# Reading a minibinder interface on a HIT domain protein

A tyrosine stood out from one helix of the target, a HIT domain-containing protein from Taylorella, and met both a helix and a loop of the starting 85-residue minibinder. Nearby, a binder strand paired with a histidine-rich target strand.

Target sequence: MTDLSIADRHYLMDHIYLIEGVQRNLLKAVKVNLAQFGNVVPHLHWHVIPRFSWDLRYPNSFWSDDMRERDDAYLAKLAELYKMVPEYHAALLDAFIKHSIGDKAVECGCH

Starting binder: MFLIFVLLPGGLPKLVIDLSRRRVIYGRLPYGDEDYEEERELAREAVERLRRVLRRYEGVELEYYDVEDEEDLEEVVEEYREFFR

A model of the two together, with the target as the first chain:
Amino acid sequence: MTDLSIADRHYLMDHIYLIEGVQRNLLKAVKVNLAQFGNVVPHLHWHVIPRFSWDLRYPNSFWSDDMRERDDAYLAKLAELYKMVPEYHAALLDAFIKHSIGDKAVECGCH
Amino acid sequence: MFLIFVLLPGGLPKLVIDLSRRRVIYGRLPYGDEDYEEERELAREAVERLRRVLRRYEGVELEYYDVEDEEDLEEVVEEYREFFR
Repeated sequence: MTDLSIADRHYLMDHIYLIEGVQRNLLKAVKVNLAQFGNVVPHLHWHVIPRFSWDLRYPNSFWSDDMRERDDAYLAKLAELYKMVPEYHAALLDAFIKHSIGDKAVECGCH
Repeated sequence: MFLIFVLLPGGLPKLVIDLSRRRVIYGRLPYGDEDYEEERELAREAVERLRRVLRRYEGVELEYYDVEDEEDLEEVVEEYREFFR
């Protein structure tokens, strides 16, 4: 992270925050896990993981062993979540576009 | 380059967002998946609905990849697999 310019840090974190906000507000995630892993530069890799009390591993790590069985109740919750996938991506794209466009009005504000 | 991984429950639809190349990759990780056919069908239905929604955004500088088979998905995920440890 600190090898990035200040502008690049803000750009990256702004998108991560937008994603977390959508996960909490639209998908009703009870928590959002954020993890950045070290790697071969120049690739920064962030994980933005919505957590739900009904997933197979909550409250343990997303990569832990299952705590619950794949039963009909789990599959029903998964189906509900997956119905939201189109709206979820639309909300992400709308937020990203709004973030990218927001500066144009300032440059043209000299009418 | 900035990569953001969004990992939904259900084992195997992953969404990778590559902000540097403005790409969104939706695909399945090929892992022991024969036992979870119900989850696979839910994922297929979600992808079909998503493709319709994404058409409205083709005028923006975002791309959508739909990885066609398990080998292609493995190549994409293998590049990032070290980050799941």

All structures and effects described here came from computation, not experiment. Each variant was compared with the reference, the best design up to that point.

## The binder helix and the paired strands

The first variant was R22->Q/L50->V. Binder R22 had no stable target contact, while L50 lay against target V85 and H89. The pair was predicted to be neutral. Valine kept both contacts, suggesting that a smaller hydrophobic group sufficed.

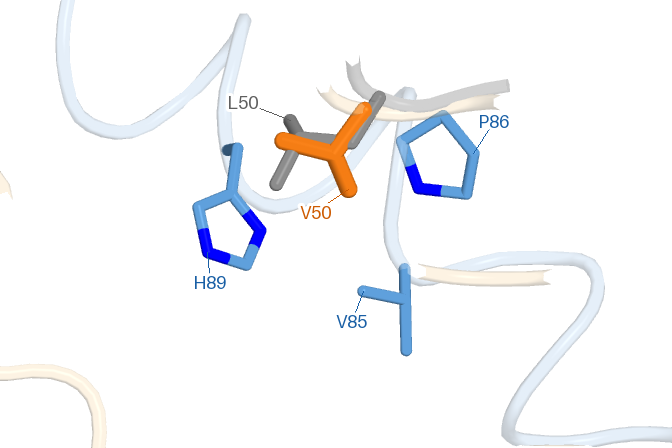
L50->V beside target V85, P86 and H89, with the old side chain gray, the new one orange and target residues blue. Each close-up shows one of several predicted models, with close polar atoms joined by dashes; the text follows the consensus of the predictions, so the two can differ.

In M1->Q/G10->H, the methionine had touched target H43 and made a backbone hydrogen bond to L44; the glycine had grazed target Y74, L78 and Y82. This variant ranked lower. H10 hydrogen-bonded to target R57, but the binder shifted and its L3 lost backbone bonds to target L44 and W46. The frayed strand pairing probably outweighed the new bond.

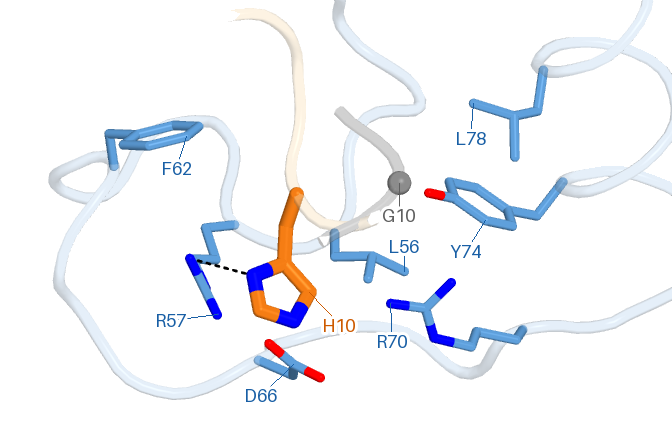
G10->H among target residues including R57, Y74 and L78.

E39->I/Y80->E removed a salt bridge to target R70, a hydrogen bond to Y74, and the tyrosine's contact with target H45. The ranking held level. In a shifted pose, I39 met target L78, A79 and Y82, while binder D35 took over the salt bridge, perhaps compensating.

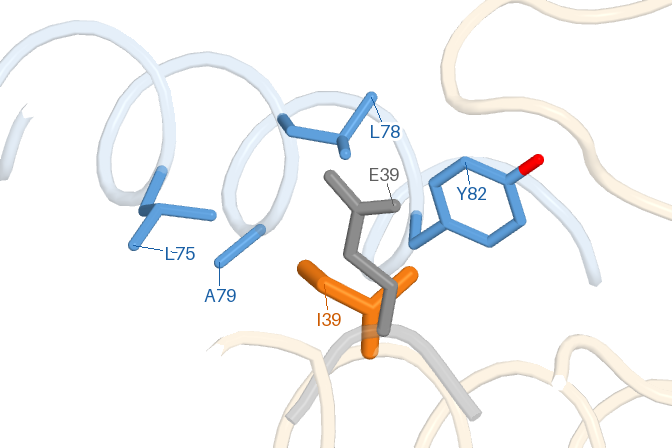
E39->I near target L75, L78, A79 and Y82, with the old binder overlaid on the new pose.

L3->F/Y80->R replaced two residues touching target H45; L3 had also made backbone bonds to target L44 and W46. Neither gain nor loss was predicted. F3 leaned on target H43 and kept the W46 bond, while R80 found no lasting partner. The strand apparently tolerated some loosening at its tip.

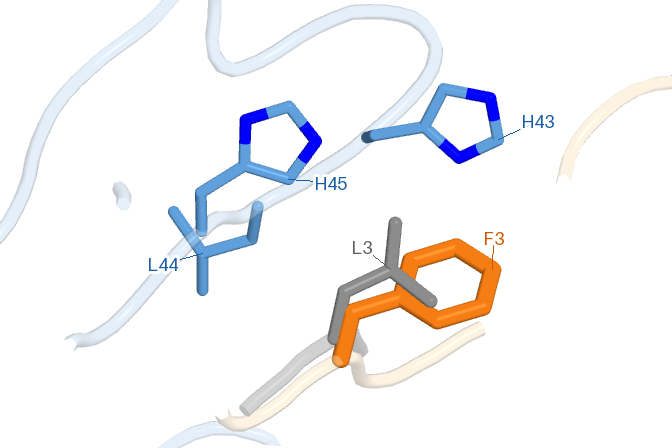
L3->F beside target H43, L44 and H45.

M1->E/R49->Y altered the methionine at target H43 and L44 and an arginine resting on target P86. It ranked far lower. No reliable binding mode emerged, so contacts could not show which replacement was responsible.

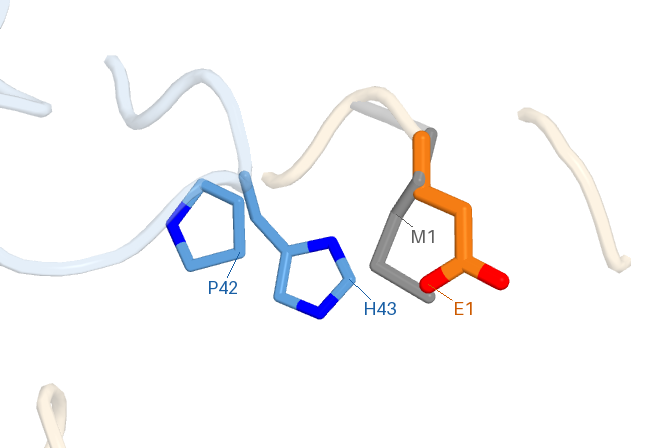
M1->E near target P42 and H43.

Y36->Q/Y80->W exchanged tyrosines that had hydrogen-bonded to target R70 and touched target H45, respectively. The result was a tie in silico. Glutamine preserved the R70 bond, and tryptophan made no persistent contact. Three neutral variants had now given up Y80, so its contact seemed dispensable.

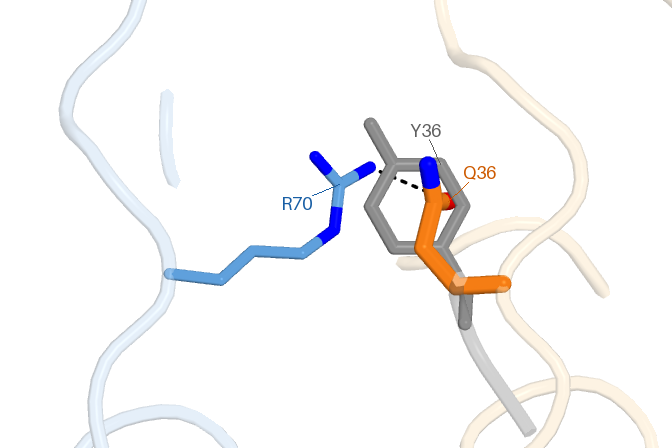
Y36->Q beside target R70.

E39->V/A46->Y changed the glutamate bridging to target R70 and an alanine tucked against target Y82 and V85. A loss was predicted. V39 only brushed Y82, and Y46 reached target P86 and hydrogen-bonded to H89 as the binder moved. The bulky ring may have displaced the helix, or valine may have covered too little surface.

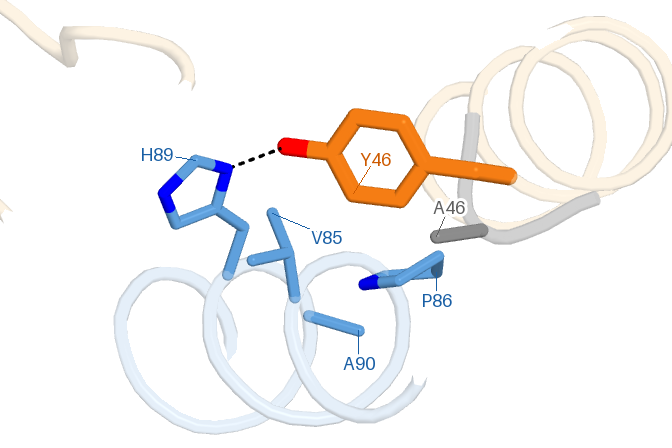
A46->Y near target V85, P86, H89 and A90, with the old binder overlaid on the new pose.

L3->H/L42->W replaced the strand leucine beside target H45 and a helix leucine nestled among target L78, A79 and Y82. The variant underperformed severely in silico. Its placement was uncertain; tryptophan might have overfilled the space, though the histidine could also have contributed.

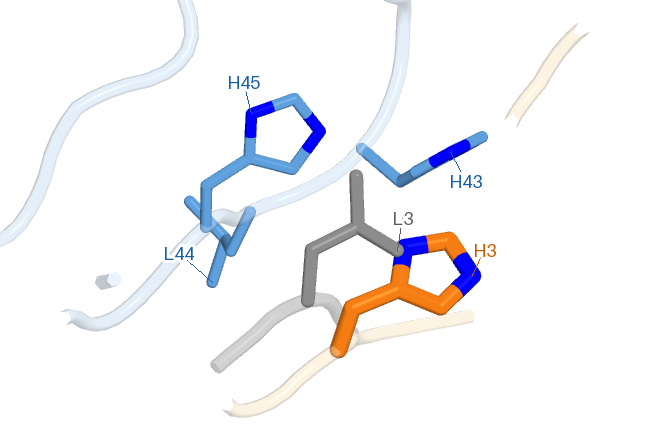
L3->H beside target H43, L44 and H45.

## The rim of the site

In L19->F/A43->G, the leucine had covered target L12 and H15, and the alanine had just reached target Y82. The predicted effect was neutral. F19 lay against target Y11 and H15, plausibly trading one hydrophobic contact for another.

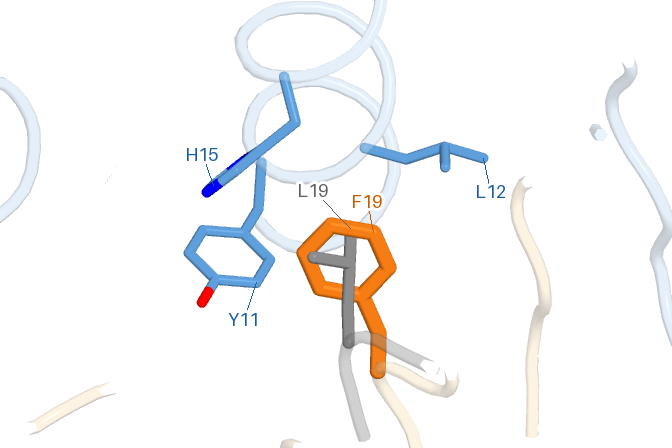
L19->F beside target Y11, L12 and H15.

L62->K/E82->I changed two peripheral binder residues: the leucine skimmed target L93, and the glutamate had no regular partner. This variant ranked higher and became the reference. Neither new side chain held a steady target contact. Binder Y26 now touched target H89, but it had done so in neutral and lower-ranked variants too, leaving the gain unexplained.

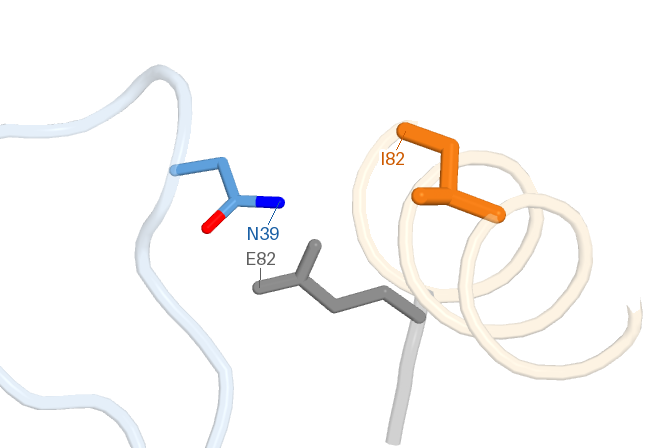
E82->I near target N39, with the old binder overlaid on the new pose.

R22->H/L42->P came next. In the new reference, binder R22 hydrogen-bonded to the backbone of target S100, close to the like-charged K104, and L42 still met target L78, A79 and Y82. A large loss was predicted. The complex could not be modelled reliably. Proline, lacking a backbone NH, may have disrupted the binder helix, although its effect was not isolated.

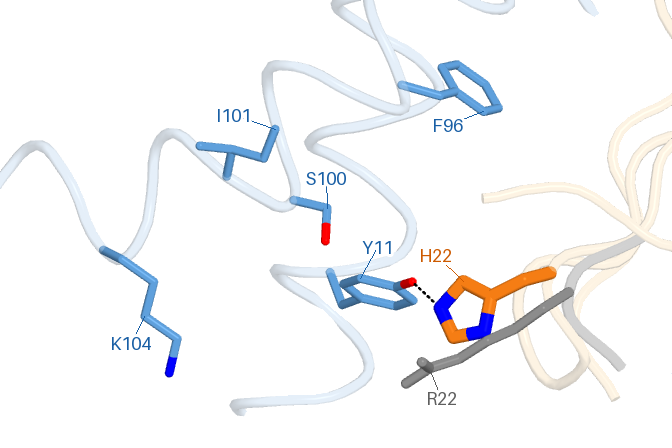
R22->H near target Y11, F96, S100, I101 and K104.

## The hydrophobic surface between the target's helices and strand

L15->M/L54->Y replaced one leucine touching target H89 and another at the fringe of target L93. The pair was predicted to be beneficial and was carried forward. M15 reached target L92 as well as H89, while Y54 hydrogen-bonded to H89 and contacted L93. Binder L7 also gained a backbone bond to target V48. Longer side chains probably covered this helix face better, though neither could be credited alone.

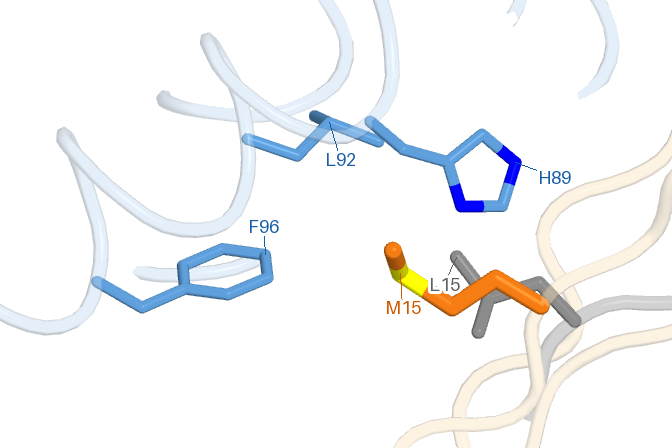
L15->M beside target H89, L92 and F96.

In G11->F/L19->T, the glycine backbone had hydrogen-bonded to target Y82, and the leucine had spanned target Y11, L12 and H15. The variant underperformed in silico. F11 lost the bond and scarcely met Y82, while T19 lost target L12. The loop may have needed glycine's flexibility, or the smaller, polar threonine may have suited its patch poorly.

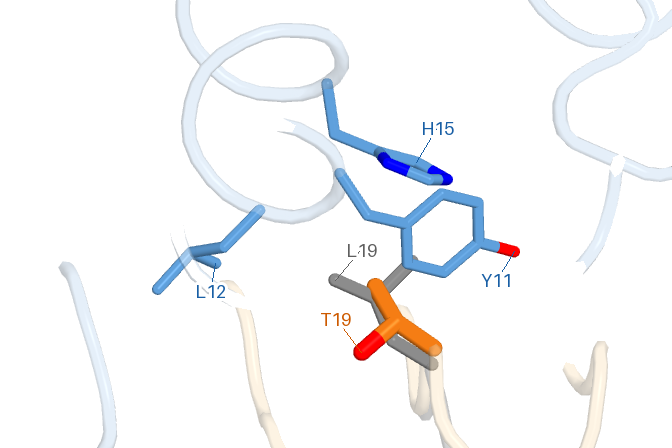
L19->T beside target Y11, L12 and H15.

The single replacement V6->A shortened a strand residue lying against target I19 and Y88. It outperformed the reference in silico and took its place. Alanine kept only the I19 contact, but binder L12 now settled against target L81, Y82 and V85. Removing bulk may have let the adjoining loop seat better, despite binder P9 losing its backbone bond to Y82.

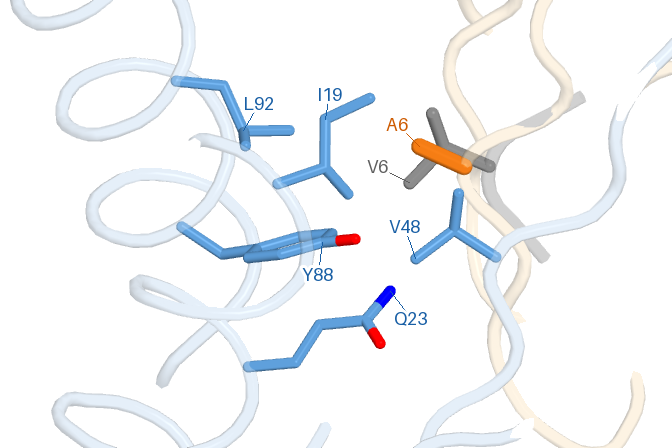
V6->A among target I19, Q23, V48, Y88 and L92.

F5->L/L50->M changed a phenylalanine resting on target H45 and H47, with backbone bonds to W46 and V48, and the leucine at target V85 and H89. The pair was predicted to be deleterious. Both new residues kept those partners, yet binder L12 lost its contacts with target L81, Y82 and V85, which may have accounted for the decline.

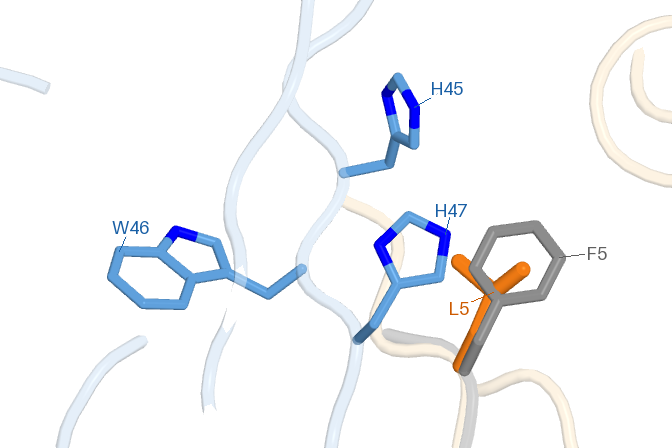
F5->L, made together with L50->M, beside target H45, W46 and H47.

F5->L was then made alone, again removing the ring beside target H45 and H47. It ranked lower. The backbone bonds survived, but leucine's side chain touched only H47, and binder L12 again lost target L81. Since this replacement alone produced a predicted loss, a flat aromatic ring probably suited the histidines better and helped position the following loop.

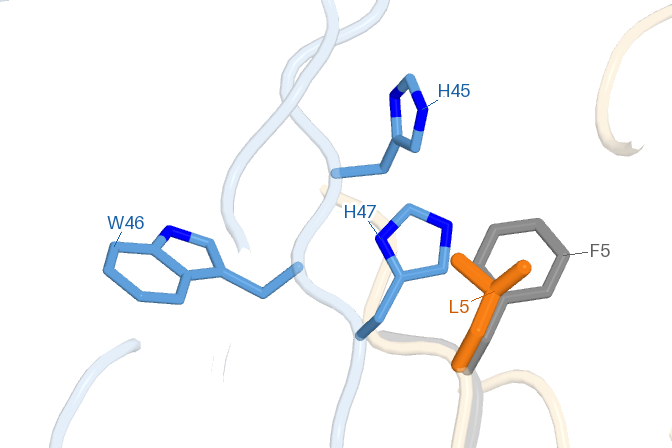
F5->L alone beside target H45, W46 and H47.

## The interface as a whole

The best design carried V6->A/L15->M/L54->Y/L62->K/E82->I. It ranked far higher than the start, with a confidently predicted interface.

Best binder: MFLIFALLPGGLPKMVIDLSRRRVIYGRLPYGDEDYEEERELAREAVERLRRVYRRYEGVEKEYYDVEDEEDLEEVVEEYRIFFR

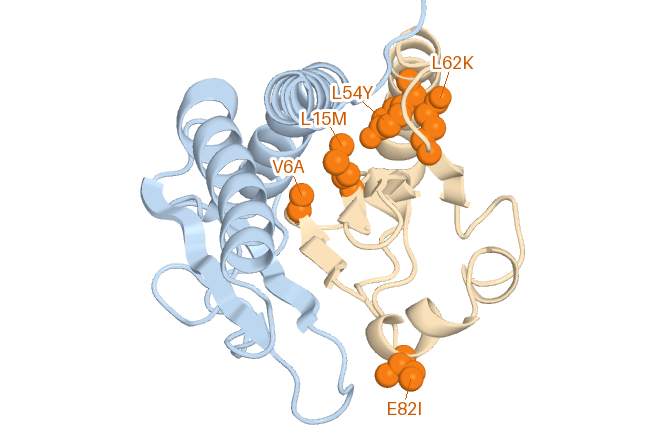
The whole final complex, with the target pale blue, the binder pale orange and side chains differing from the start as orange spheres.

The predictions favored a binder strand pairing with target L44, W46 and V48, with an aromatic residue at binder position 5 beside the histidines and a small one at position 6 facing target I19. These two preferences had the clearest support, from single replacements.

Along the target helix, they favored hydrophobic cover for Y82 and V85 from binder L12, P13, L42, A46 and L50, with valine tolerated at 50. Methionine at 15 and tyrosine at 54 together suited target H89, L92 and L93. Target R70 retained an acidic partner, binder E39, while binder position 80 accepted varied side chains.

The replacements to avoid, on evidence from paired changes only, were polar residues at binder position 1, bulk at loop glycines 10 and 11 or at A46, and tryptophan or proline in place of L42.